# Tuning a minibinder against a Streptomyces phosphohistidine phosphatase

The target is a phosphohistidine phosphatase from Streptomyces, possibly a single domain of the full protein. The site spans several helices and loops, combining nonpolar side chains with acidic ones. The binder is a helical protein of 68 residues.

Target sequence: MSVDVPRSIVLLRHAKADWPQVADHERPLADRGRQEAPLAGEWIAAQGLSPQRTLCSTATRTRETWKLVVQHLPHRPKTVYEERLYEAPPGQIIEVVNETPDEVRDLLVIGHNPGMQAVADLVAGSAQEEARARLERGFPTAAVAVLRFSGPWKSVEPGSAELTAFWTPHS

Starting binder: ELSPDEMLRRFRELDRYFRRNVRGRYDRFQYRFLRRRFRYHYRRGDYRQARQFLRYFYRFYLRYRRRR

Each candidate is made from the baseline, the best design so far, and compared with it. Every structure here, like every gain, loss or tie, is a computed estimate rather than a measurement.

## 1. Y26F

Binder Tyr26, in helix 2, rests against the target's Gly91, Ile94, Leu122 and Pro158. Removing its hydroxyl with Y26F is predicted to diminish binding. Phenylalanine keeps the other contacts but loses Ile94, suggesting that tyrosine's extra reach helps fill this patch. Tyr26 stays.

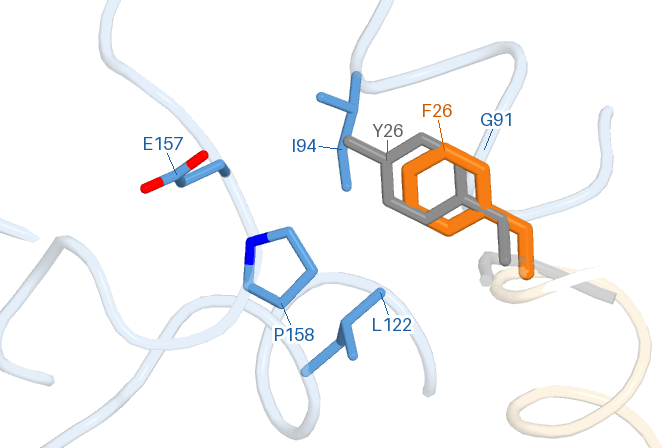
Y26F near target Gly91, Ile94, Leu122 and Pro158, with the old side chain in gray, the new one in orange and target residues in blue. Throughout, dashed lines are the polar contacts of just the one model drawn; the description keeps to bonds found in a majority of the models.

## 2. R37Q

Binder Arg37, in helix 2, forms a salt bridge with target Glu136 and a hydrogen bond to its backbone. R37Q leaves predicted binding about the same. Glutamine instead hydrogen-bonds to target Gln117, while binder Tyr40 settles against Glu136. These new contacts may offset the lost ones. The baseline is unchanged.

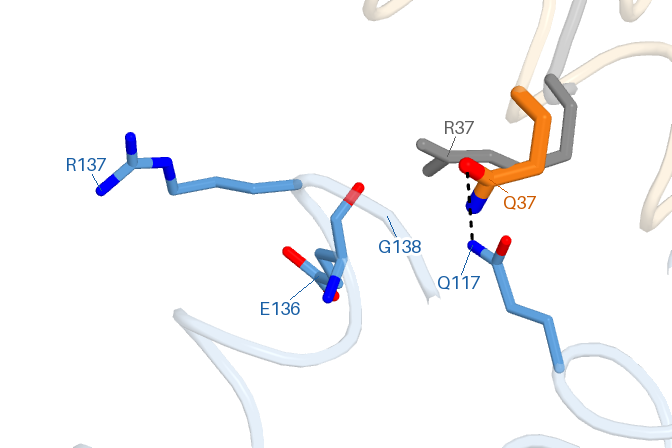
R37Q with target Gln117, Glu136 and Arg137.

## 3. Y40D, Y56K and R63H

Binder Tyr40, in helix 2, grazes target Glu136 and Arg137. In helix 3, Tyr56 lies against target Asn113 and Pro114, and Arg63 pairs with Glu87. The combined mutations rank far lower and are discarded. No reliable binding arrangement emerges. Trading two aromatic rings for charges while disturbing a salt bridge may be too much, but the effects cannot be separated.

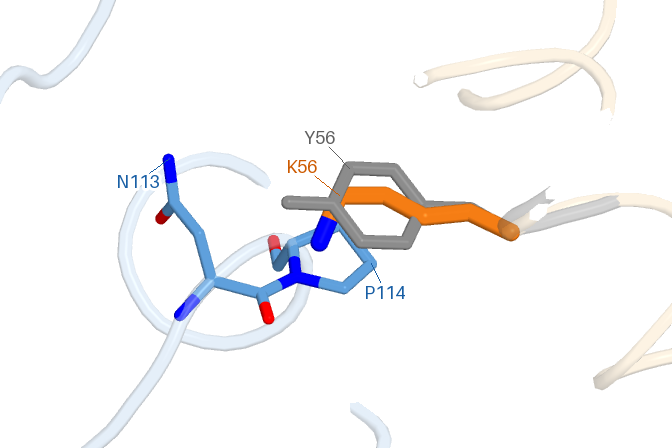
Y56K, laid onto the earlier design's pose, with target Asn113 and Pro114.

## 4. R36E

Binder Arg36, in helix 2, makes a salt bridge with target Asp121. Reversing its charge with R36E is expected to hurt binding. Glutamate finds no lasting partner, probably because it is shorter and repelled by the aspartate. Arg36 remains.

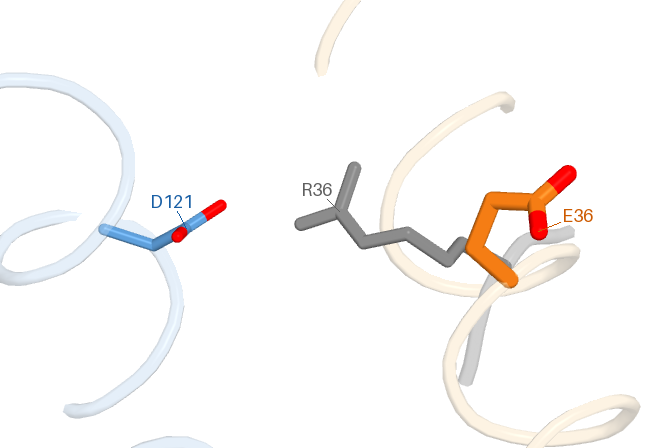
R36E beside target Asp121.

## 5. F33T

The ring of binder Phe33, in helix 2, sits on target Gln117 and Ala118. F33T is computed to be strongly unfavorable, and the binder can no longer be placed with confidence. Small, polar threonine probably cannot cover the surface that the ring does. Phe33 is retained.

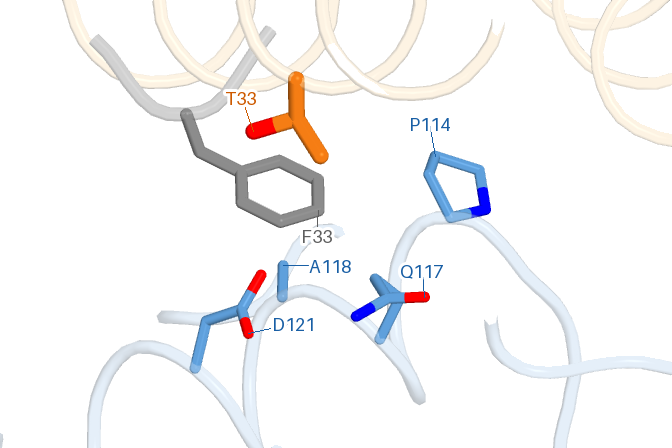
F33T with target Pro114, Gln117, Ala118 and Asp121.

## 6. R25N, F29W and R36H

Along binder helix 2, Arg25 touches target Pro158, Phe29 contacts Pro90, Ala118 and Leu122, and Arg36 pairs with Asp121. Together, these mutations are predicted to diminish binding sharply, so none is kept. The modelled placement is unreliable. Tryptophan may crowd the interface, and losing the arginines may weaken attraction to this acidic site, but no single cause is isolated.

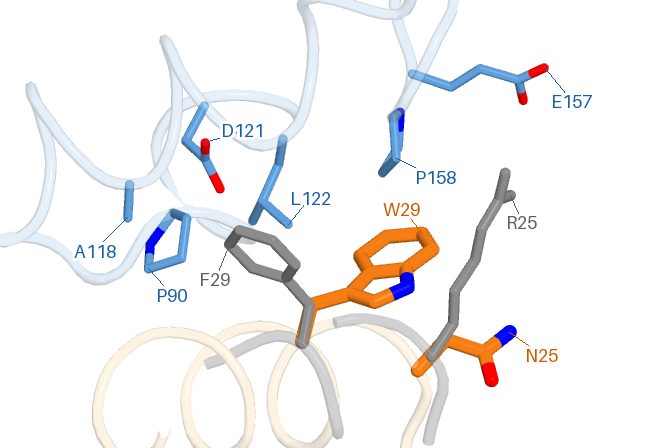
F29W and R25N with target Pro90, Ala118, Asp121, Leu122, Glu157 and Pro158.

## 7. F29M, R36Q and Y40Q

This candidate replaces binder Phe29, which meets target Pro90, Ala118 and Leu122, along with Arg36, the partner of Asp121, and Tyr40, which skims Glu136 and Arg137. It ranks far below the baseline and is dropped. There is no dependable pose to inspect. Losing the Asp121 salt bridge plausibly contributes, as with R36E, while methionine's own effect remains unknown.

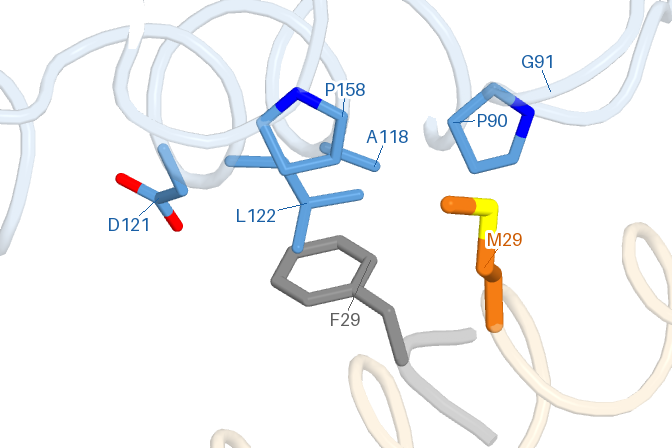
F29M with target Pro90, Ala118, Leu122 and Pro158.

## 8. Q30E, R48A and Y56A

Binder Gln30, in helix 2, touches target Pro90. In helix 3, Arg48 has no persistent target contact, and Tyr56 leans on Asn113 and Pro114. The trio is predicted to boost binding, and all three mutations enter the baseline.

Glu30 still touches Pro90, and Ala48 remains out of contact. Ala56 keeps Pro114 but not Asn113, and binder Leu34 loses its contact with Pro114. These changes do not explain the gain. Alanine's preference for helices or a lower positive charge on this arginine-rich binder might help, though no one mutation can be credited.

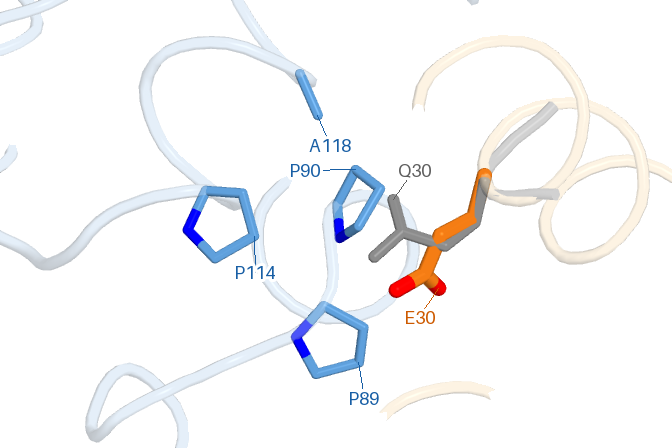
Q30E with target Pro89, Pro90, Pro114 and Ala118.

## 9. F29Y, R37M and H41F

In the new baseline, binder Phe29 contacts target Leu122, Arg37 holds Glu136 through both side chain and backbone, and His41, also in helix 2, brushes Arg137. These mutations are expected to hurt binding badly and are set aside.

Tyr29 reaches Pro158 as well as Leu122, and Phe41 lies against Arg137, but Met37 only skims Gln117 and Glu136. Unlike glutamine, methionine offers no good replacement hydrogen bond, which may be part of the cost. Added contacts alone do not guarantee a better prediction.

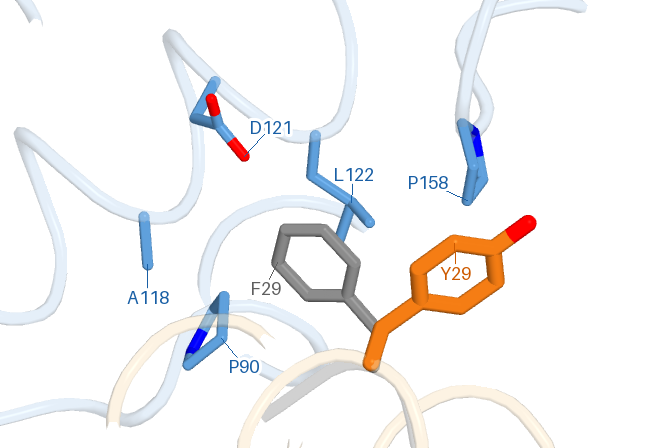
F29Y with target Pro90, Ala118, Leu122 and Pro158.

## 10. F60A

Binder Phe60, in helix 3, has no sustained contact with the target. Trimming it with F60A is computed to be favorable, and this candidate becomes the baseline. Ala60 makes no lasting contact either, but binder Leu34 regains target Pro114. The benefit appears indirect: removing the ring may let the binder's helices settle better against the site.

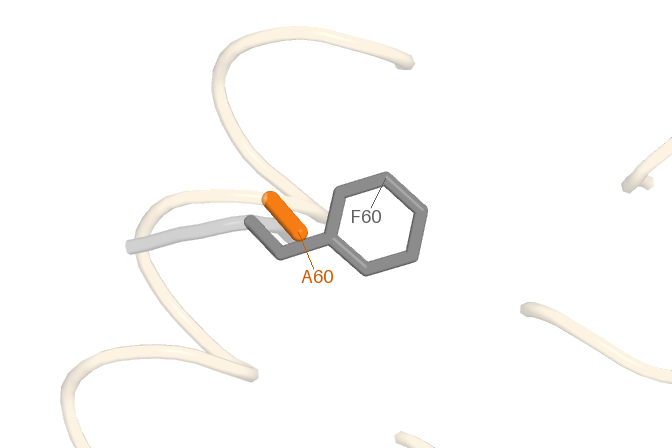
F60A, with no target residue close enough to be drawn.

## 11. E30P

Binder Glu30 rests on target Pro90. With E30P, the candidate ranks far lower and has no well-defined position on the target. Proline lacks the backbone hydrogen that a helix needs, so it probably distorts helix 2, which carries most of the interface. Glu30 stays.

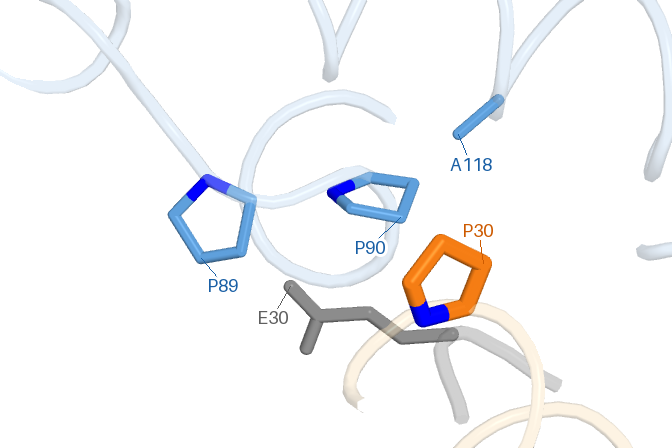
E30P with target Pro89, Pro90 and Ala118.

## 12. F53T

Binder Phe53, in helix 3, makes only glancing contact with target Pro114 and Gln117. F53T is predicted to diminish binding. Threonine loses even that light touch. The ring may also support the binder's own fold, a role that target contacts would not reveal. Phe53 is kept.

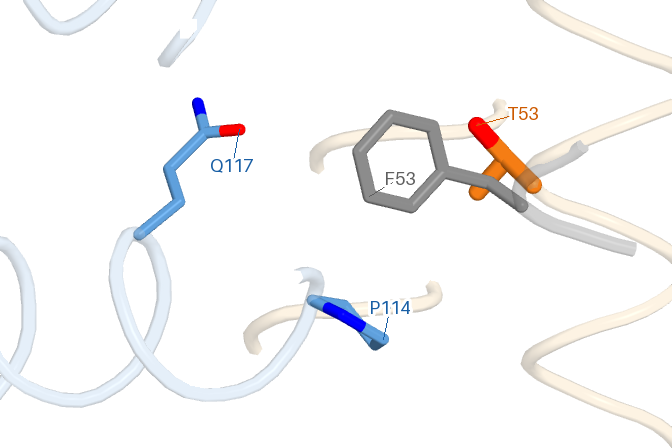
F53T with target Pro114 and Gln117.

## 13. R59K

Binder Arg59, in helix 3, just brushes target Pro114. R59K is computed to be roughly neutral. Lysine preserves the charge but makes no persistent contact, suggesting that the original touch contributes little. The baseline keeps Arg59.

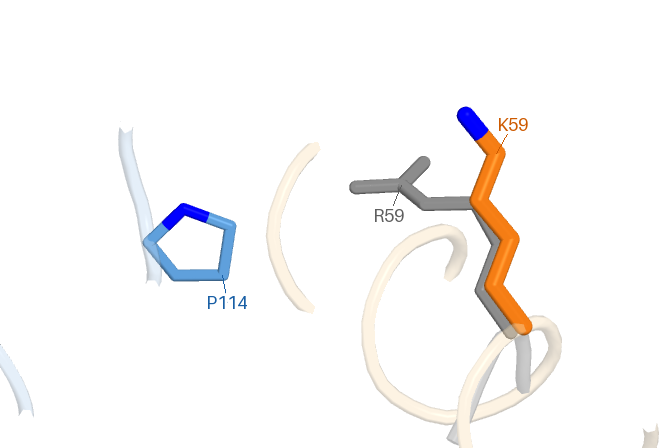
R59K near target Pro114.

## 14. F29L

Binder Phe29 now lies against target Leu122 and Pro158. F29L is expected to help binding and is carried forward. Leucine preserves both contacts, and binder Arg25 comes to rest on Pro158 again. A smaller nonpolar side chain may fit this patch more comfortably and let its neighbor approach. The earlier tryptophan, methionine and tyrosine variants all included other mutations, so they cannot establish a size rule.

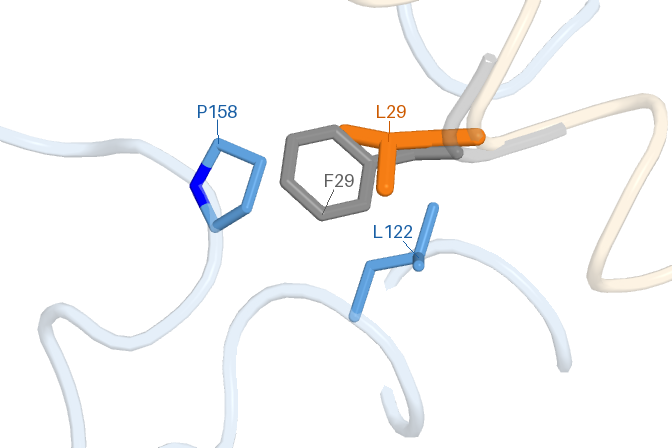
F29L with target Leu122 and Pro158.

## 15. R25E, R37K and R63Q

In the current baseline, binder Arg25 forms a salt bridge with target Glu157 and touches Pro158, Arg37 hydrogen-bonds to the Glu136 backbone, and Arg63 lies against Pro89. Replacing all three is computed to be highly unfavorable, so the arginines remain. No trustworthy complex is obtained. Repulsion between the new Glu25 and target Glu157 is a plausible contributor, although the other mutations may share the blame.

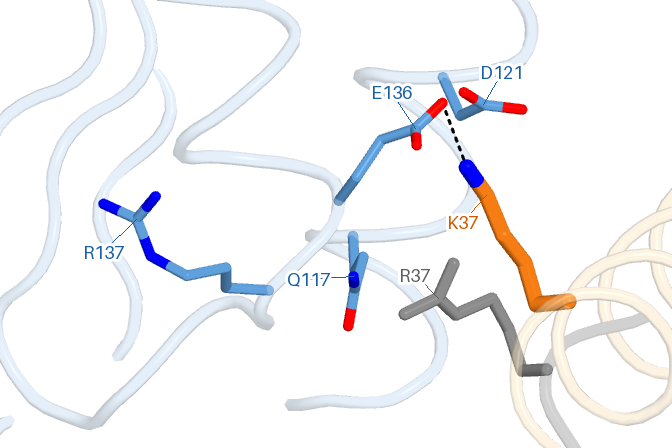
R37K with target Gln117, Asp121, Glu136 and Arg137.

## 16. F33L

Binder Phe33 covers target Gln117, Ala118 and Asp121. F33L is predicted to diminish binding greatly and is not adopted.

Leucine keeps Ala118 and Asp121 but exchanges Gln117 for Leu122. Binder Arg37 and Phe53 move against Gln117, and Arg37 pairs with Asp121. Meanwhile, binder Arg25 loses Pro158, Tyr26 loses Ile94, and Leu34 loses Pro114. Taken with F33T, this suggests that the broad, flat ring seats the whole helix in a way that neither smaller side chain can.

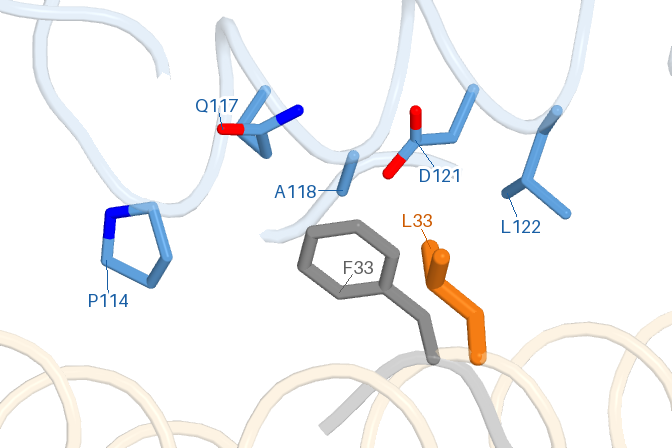
F33L with target Pro114, Gln117, Ala118, Asp121 and Leu122.

## The resulting design

The best design is candidate 14, which carries F29L, Q30E, R48A, Y56A and F60A. It ranks far higher than the starting binder, and its interface is predicted with confidence.

Final binder: ELSPDEMLRRFRELDRYFRRNVRGRYDRLEYRFLRRRFRYHYRRGDYAQARQFLRAFYRAYLRYRRRR

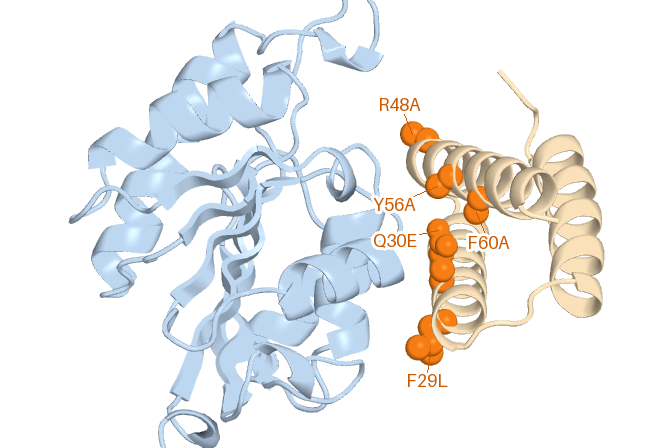
The final complex, with the target in pale blue, the binder in pale orange and side chains that differ from the start as orange spheres.

## What this target wants from a binder

The predictions favor an interface carried by binder helix 2. They prefer phenylalanine at position 33, over target Gln117, Ala118 and Asp121; tyrosine at 26, reaching Gly91, Ile94 and Pro158; and leucine at 29, against Leu122 and Pro158. Binder Glu30 and Leu34 add contacts with target Pro90 and Pro114, respectively.

Around this core, the predictions favor positive charge facing the target's acids. The clearest case is binder Arg36 opposite Asp121, while Arg25 opposite Glu157 is supported only by combined mutations. Position 37 accepts either arginine or glutamine, both hydrogen-bond donors.

In binder helix 3, the predictions favor phenylalanine at 53 and alanine at 60, and accept alanine at 48 and 56 and lysine at 59. They argue against shrinking Phe33 or Phe53, removing the Tyr26 hydroxyl, placing an acid opposite target Asp121, or putting proline within helix 2.